Mutating an antibody Fv against a CARDB domain-containing protein

The target, a CARDB domain-containing protein from Luteolibacter pohnpeiensis (possibly just one domain of it), has this sequence: MGALLWEVFLTDSKTADLTISLGNPTTLNGNTRIPVFLRNLGKKSAENIQIEVLAEPDQKSELTIDFIARGSKAEATAVFHGTIPRNAMSAQITGYQND

The starting binder, an antibody Fv, has this sequence: VH: EVQLVESGGGLVQPGRSLTLSCGASGFYFRLRPMHWVRQAPGKGLEWVSGINVKGTNTGYADSVKGRFIISRDNAKNSLYLHMRSLTAEDTALYYCAKTEPPSPDGGVRFDYWGQGTLVTVSS VL: QSVLTQPPSVSAAPGQKVAISCSGSTSNIGVFGVSWYQQFPGTAPKLLLYDNNQRASGIPDRFSGSKSGTSATLGITGLQTGDEAVYFCSTYDHKLGAVLFGGGTKLTVL

The two are predicted to dock like this:
């Protein structure tokens, strides 16, 4: 069983091996944008990948990536109100489906 | 000023149980995965366990799997390691460590460590 | 069980340079960034480098890192007696679902 990287998002994935990372935030027009990157290091595709990004204080963004083929990467972007530094944010995979 | 303070170590007989605690401050504890890393006397570093931000996912080194349970209480900014069925091979200084999210294609980094709490398993 | 491989010791004179190797596999160093830690006797490890070649805050540029294939290298130039310590590499292994450390390299500055 593969486990998720540093977040220890051990999503109990049996056949896909997904990792998640955060890019650098940018601020525009009073909002913060942060890219989220996923890699599938496993031997099966992953579908309907659910991602949760948290930001202090009390903000949450829920993202969905439809599909990541085996050995491939994907990106999504979360948007938060205000200027939020990277150290006040986190991301995790909360679920997905194998095929 | 990130601070991580471990406690709960001590001398314990083989086969017994012990719970370690780590109190955290100076960062958003609830937003960071946390880990235990141990170091036997005169030996190198060994990753023991890790836990995600919500406490819903955990990982364990093979040497402790089935015997140790990591948990966290985000309201108390606290990390725990419950250790069962201790053996002499578990004798070590146990560190609490926090991570930062990696960049794309990056890896795990433990940017802050506590000073450790010593567990000695001896008859 | 799996350990990243480091030489047990290296030494050089003040002002000189050393390289400390860290050897892994395609399931760890081959796909993930490497971090390096410095540990003085009686103290906790301190993050030195991460993501192969990024210095942690406050680390001077005489510490450098690189990765090639399944191996990583920590370079230290302008050696000082204060650099005497044990150096550990670390990375994630996605087949094991675990964080691995190297066995550590003791640096002696003669």

The site spans target strands around T19–L22, F37, R39, E52, L54 and M89–Q92, together with the N-terminal stretch and loops bearing D17, L41, E56 and R86–A88. Binder residues are marked VH or VL, and unmarked residues belong to the target. Numbering is sequential along each chain rather than by an antibody scheme.

All structures and outcomes here are a model's predictions, plausible but never checked by experiment. Each variant is made from the best design so far, called the reference, and compared with it.

1. VH P102, in CDR-H3, forms a backbone-to-backbone hydrogen bond with L22, and its backbone also bonds to R86. Is VH P102E predicted to bind better than the starting design? No, it is a step backward. The glutamate lies against S21 and keeps the R86 bond, but the L22 bond disappears, as does the salt bridge from VH D105 to R39. Proline's rigid ring probably holds the loop in position to pair with the target strand.

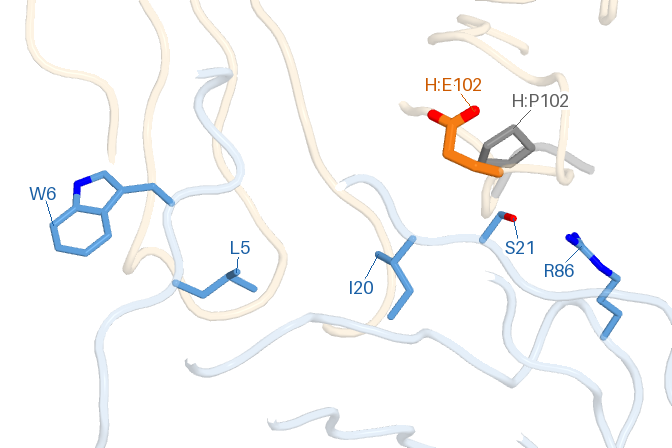
VH P102E near target S21 and R86, with the old side chain gray, the new one orange and target residues blue. Dashes in these pictures mark polar contacts in a single prediction; the text follows the consensus of the predictions, so the two can differ.

2. VH G107, also in CDR-H3, only grazes L5. What does VH G107V do to predicted affinity? It lowers it. The valine finds no lasting contact, the binder shifts, and VH D105 loses its salt bridges to R39 and K73. Glycine may permit a backbone turn that a branched residue resists.

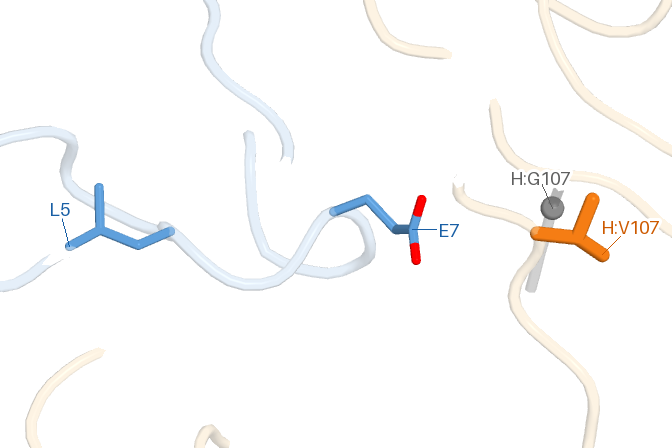
VH G107V with target L5 and E7.

3. VH Y28, in CDR-H1, rests on E56 and A88, while VH G106, in CDR-H3, has no stable contact. Would VH Y28W with VH G106Q be expected to help or hurt? Hurt, and badly. The model cannot place this binder with confidence, so there are no new contacts to interpret. Both mutations add bulk, and either could be responsible.

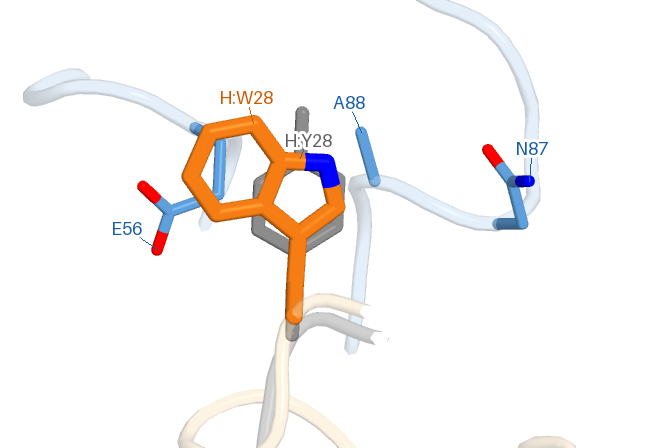
VH Y28W with target E56, N87 and A88.

4. VH V53, in CDR-H2, brushes E7, S90 and Q92. What does VH V53I do to modelled binding? It strengthens it. Isoleucine packs against Q92, so its extra carbon seems to close a small gap while keeping valine's branched shape. This variant becomes the reference.

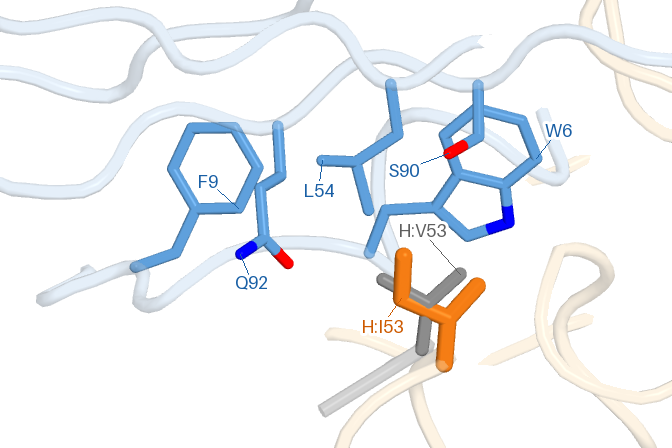
VH V53I with target L54, S90 and Q92.

5. In CDR-H3, VH D105 forms salt bridges with R39 and K73, and VH V108 now lies against M1. Is VH D105G with VH V108I a predicted improvement? Yes, and both mutations carry forward. Neither new residue holds a steady contact, but the binder moves, bringing VH L31 onto M89 and VH P102 onto W6 and S21. Exposed salt bridges often contribute little, and the new fit may outweigh them. The two mutations' shares cannot be separated.

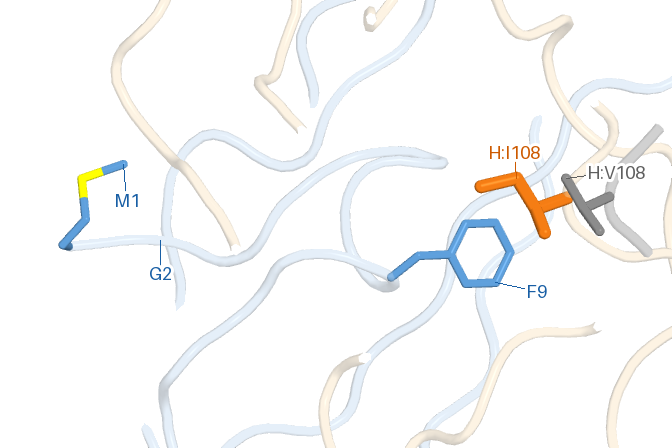
VH V108I with target M1, G2 and F9.

6. VH P102 now packs against W6 and S21 while pairing with the L22 backbone. How does VH P102T affect predicted affinity? It lowers it sharply. The binder shifts, and threonine makes only a backbone hydrogen bond to R86. As with glutamate, the L22 pairing is lost, which again suggests that proline shapes this loop.

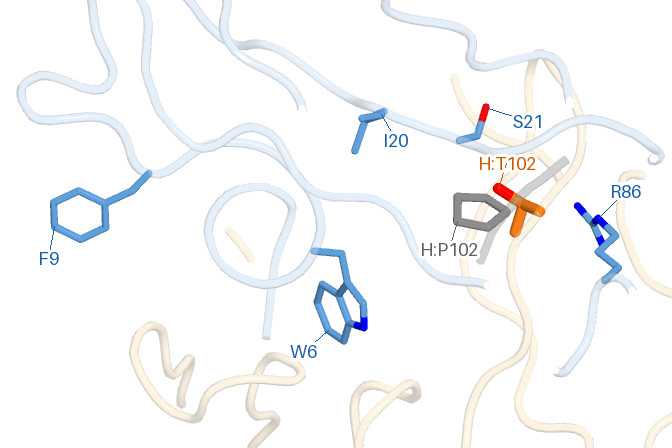
VH P102T with target W6, S21 and R86.

7. VH E100, in CDR-H3, makes only glancing contact with R86. Would VH E100A help or hurt the modelled interaction? It would hurt greatly. Alanine has no steady contact, the binder moves, and VH R32 loses its hold on the R86 backbone and N87. The glutamate may support the loops or offset the positive charge around R86, roles that its slight contact would not reveal.

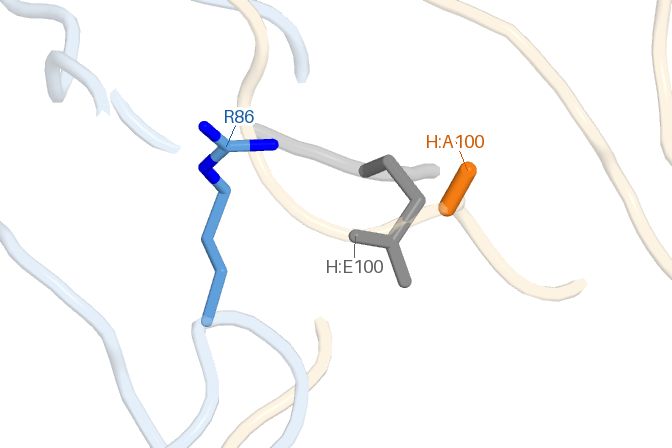
VH E100A with target R86.

8. VH L31, in CDR-H1, nestles among L54, E56, A88, M89 and S90. What is VH L31F expected to do to binding? It weakens it severely. The ring touches L54, A55, E56 and A88 but not M89 or S90, and neighboring VH R32 loses its bond to the R86 backbone. The hollow appears to fit leucine better than a broad, flat ring.

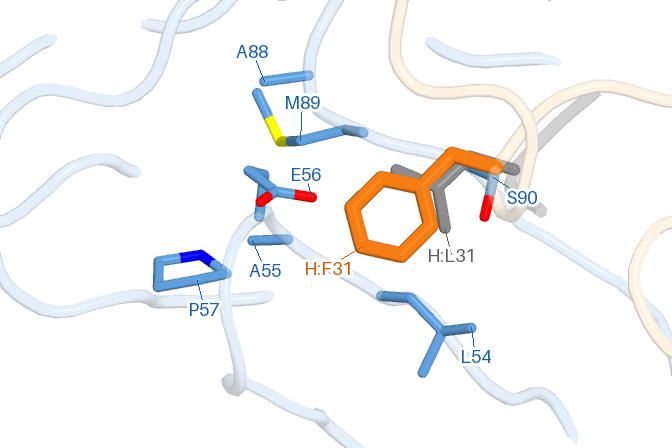
VH L31F with target L54, A55, E56, A88, M89 and S90.

9. VH N52, in CDR-H2, lightly touches L4, L10 and Q92. Is VH N52I predicted to improve on the reference? No, it is a long step backward. Isoleucine gains packing against W6 and E7, so the contacts do not explain the loss. A small polar side chain may be needed to support the loop itself.

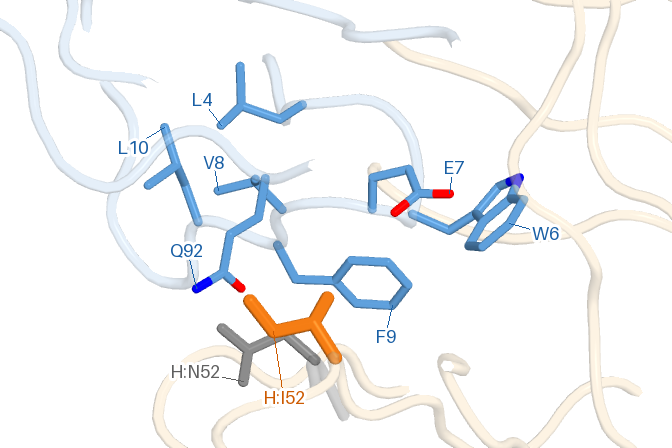
VH N52I with target L4, W6, E7, L10 and Q92.

10. VH I53 sits against Q92. What does VH I53Q do to computed affinity? It lowers it a great deal. Glutamine keeps the Q92 contact and even adds a hydrogen bond to S90. That bond may not repay the cost of taking a flexible polar group out of water, where isoleucine offers a compact nonpolar surface.

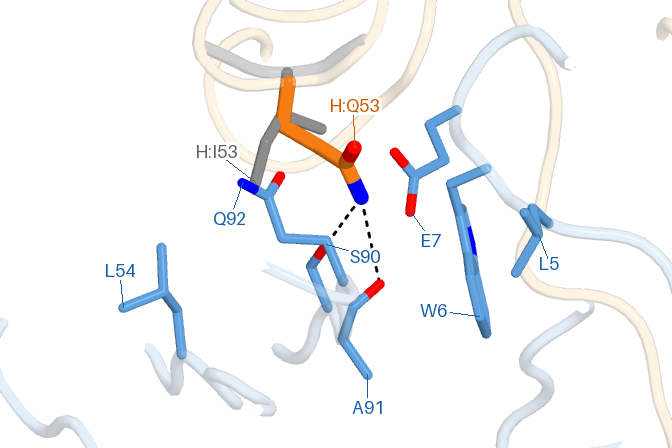
VH I53Q with target S90 and Q92.

11. VH S103, in CDR-H3, skims S21, L22 and R86. VL Y92, in CDR-L3, packs against V8 and F9 and hydrogen-bonds to their backbone. Would VH S103V with VL Y92S be predicted to help or hurt? Hurt. The valine touches as little as its predecessor, while VL S92 trades the tyrosine's contacts for a hydrogen bond to E7. Losing the ring is the likelier cause, though this pair cannot establish that.

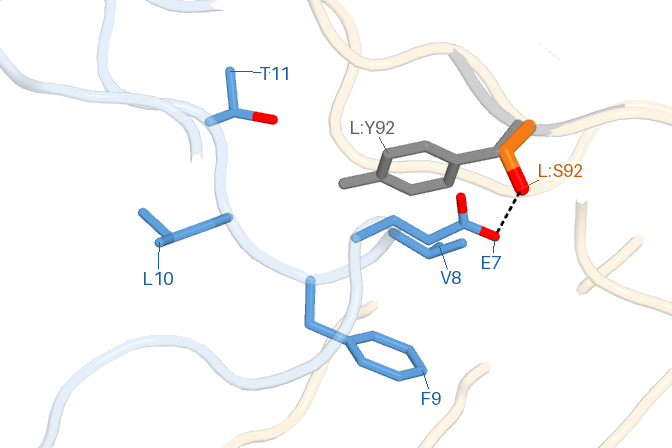
VL Y92S with target E7, V8 and F9.

12. VH Y28 lies on E56, N87 and A88, and VH I53 on Q92. What does VH Y28H with VH I53L do to predicted binding? It weakens it greatly. Leucine still meets Q92, but histidine misses N87. The binder shifts, with VH L31 leaving M89 and VH R32 leaving the R86 backbone and N87. CDR-H1 seems to be unseated, by either mutation or both.

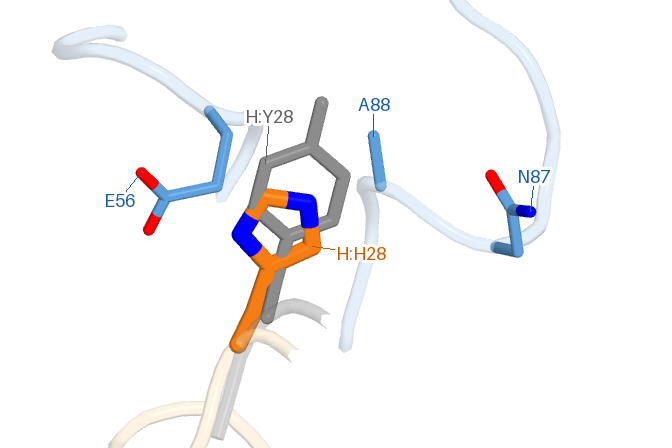
VH Y28H with target E56, N87 and A88.

13. VL Y92 still holds V8 and F9 through packing and backbone-directed hydrogen bonds. Is VL Y92V alone a predicted improvement? No, it is far behind the reference. Valine retains only the packing against F9. Like serine, it probably lacks the reach of tyrosine, which supplies both a broad ring and a hydroxyl at its tip.

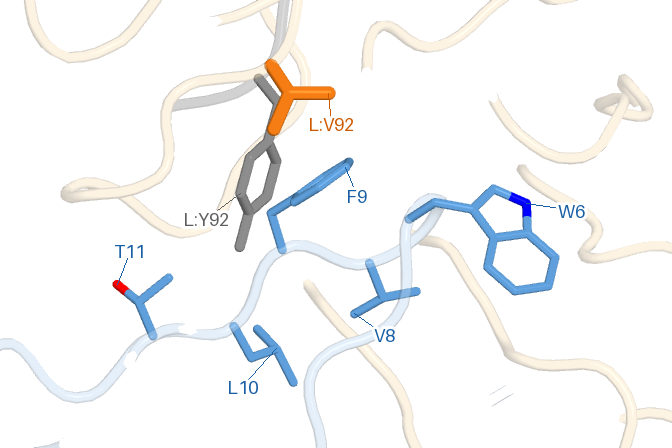
VL Y92V with target V8 and F9.

14. VH P104, in CDR-H3, leans on F37. How does VH P104E affect modelled affinity? It raises it, and this variant becomes the reference. Glutamate also leans on F37, so the contacts leave the gain unexplained. A freer backbone or a negative charge near K73 might help, although no salt bridge appears.

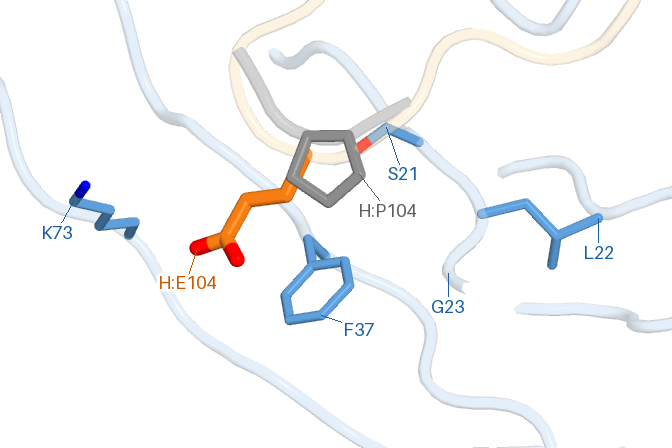
VH P104E with target F37 and K73.

15. VH P33, in CDR-H1, packs against E7, while VH S103 just reaches S21, L22 and R86. Would VH P33S with VH S103Y be expected to help or hurt? Help, and both mutations are kept. VH S33 only brushes W6 and E7, but VH Y103 packs against N24 and R86 and hydrogen-bonds to N24. The VH E104 backbone also gains a bond to S21. An aromatic ring suits arginine's flat end and may explain the gain, but neither mutation is tested alone.

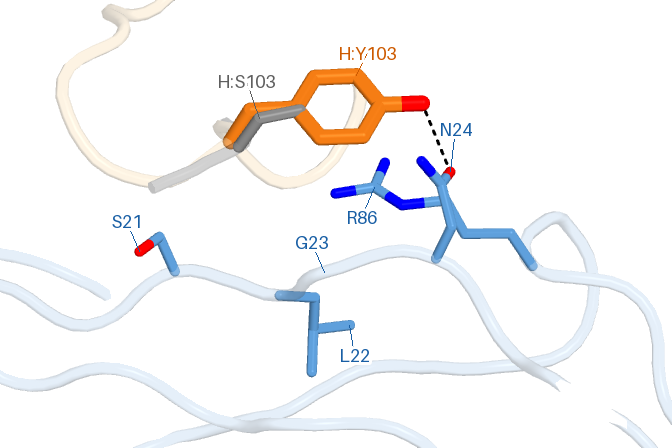
VH S103Y with target S21, L22, N24 and R86.

16. VH G59, in CDR-H2, grazes L5, and VL G97, in CDR-L3, grazes L5 and T11. What does VH G59V with VL G97I do to predicted binding? Nothing notable, so the reference stays. The valine has no stable contact and the isoleucine only skims F9. The added bulk apparently buries little target surface.

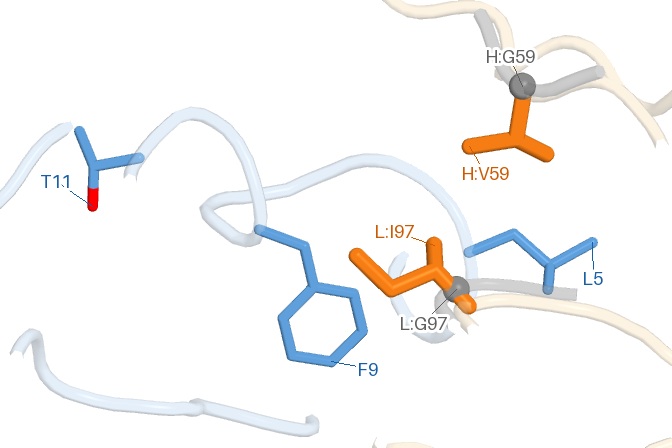
VL G97I and VH G59V with target L5, F9 and T11.

17. VH Y103 touches N24 and R86, with a hydrogen bond to N24, while VL A98, in CDR-L3, brushes L5. Is VH Y103F with VL A98S predicted to beat the reference? No, it is on par, and the reference stands. Phenylalanine loses N24 but stays on R86, and the serine makes no steady contact. Unless the mutations offset each other, the ring matters more than its hydroxyl.

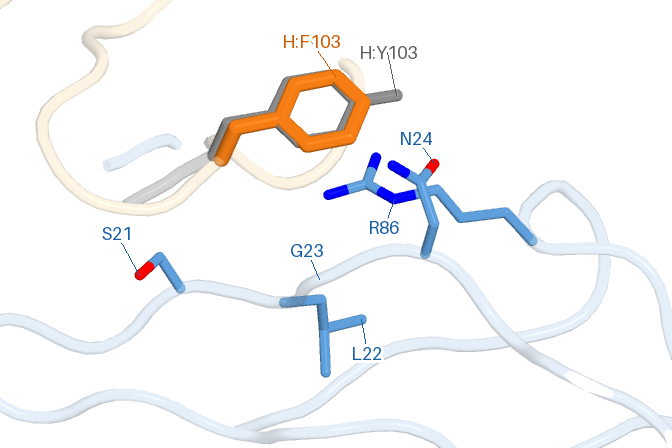
VH Y103F with target N24 and R86.

18. VH Y103 again starts against N24 and R86. VL H94, in CDR-L3, hydrogen-bonds to D17 and packs against D17 and L41. What does VH Y103G with VL H94Y do to computed affinity? It lowers it steeply. Glycine offers only a backbone bond to S21, and VL Y94 keeps L41 but loses D17. The binder shifts, and a new salt bridge from VH E100 to R86 does not compensate. Either the missing ring or the missing D17 bond could account for the drop.

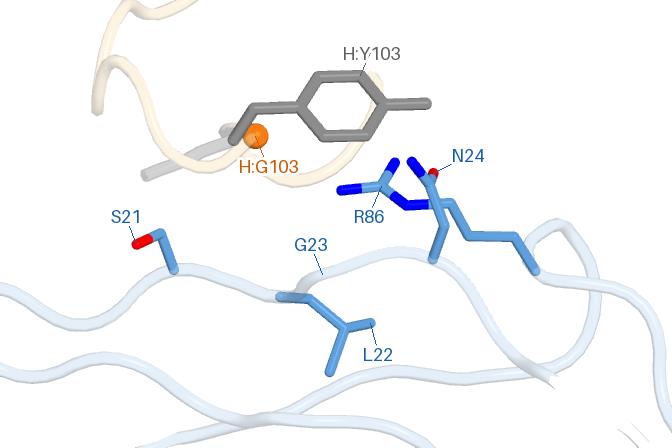
VH Y103G with target S21, N24 and R86.

The best design overall is variant 15, which is predicted to bind far better than the start and has a confidently modelled interface. It carries VH P33S, V53I, S103Y, P104E, D105G and V108I, with VL unchanged.

Its sequence is: VH: EVQLVESGGGLVQPGRSLTLSCGASGFYFRLRSMHWVRQAPGKGLEWVSGINIKGTNTGYADSVKGRFIISRDNAKNSLYLHMRSLTAEDTALYYCAKTEPPYEGGGIRFDYWGQGTLVTVSS VL: QSVLTQPPSVSAAPGQKVAISCSGSTSNIGVFGVSWYQQFPGTAPKLLLYDNNQRASGIPDRFSGSKSGTSATLGITGLQTGDEAVYFCSTYDHKLGAVLFGGGTKLTVL

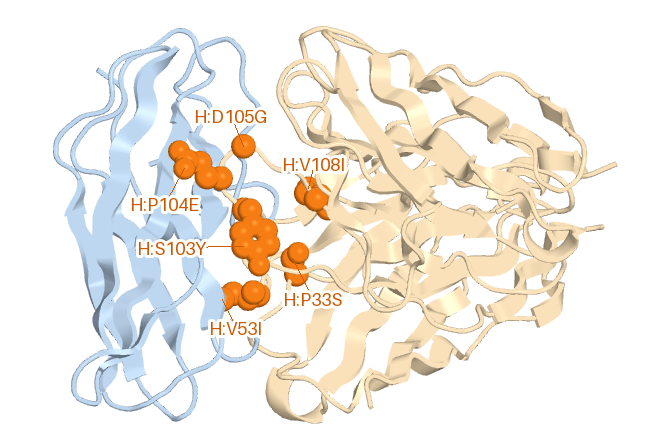
The final complex, with the target pale blue, the binder pale orange and side chains that differ from the start as orange spheres.

For this target, the predictions favor a CDR-H3 that lies along S21 and L22. Proline at VH 102 preserves the backbone pairing, an aromatic ring at VH 103 appears to suit R86, and glutamate outperforms proline at VH 104, beside F37. Glutamate at VH 100 is worth keeping despite its slight contact, as is glycine at VH 107. The salt bridges to R39 and K73 appear dispensable.

Across L54, E56 and R86–Q92, the predictions favor a close fit: leucine at VH 31, isoleucine at VH 53 and, less certainly, tyrosine at VH 28. Arginine at VH 32 bonds to the target backbone, and several weaker variants lose its link to R86. VH R30 and VH K54 pair with E56 and E52, though neither is tested. On the light chain, tyrosine at VL 92 is preferred beside F9, and histidine at VL 94 supplies a bond to D17.

The changes to avoid are a large ring at VH 31, isoleucine in place of asparagine at VH 52, glutamine at VH 53, a small side chain at VL 92 and loss of the VH 102 proline. In these models, a new contact is no guarantee of a gain, and the shape of the loops seems to count for as much.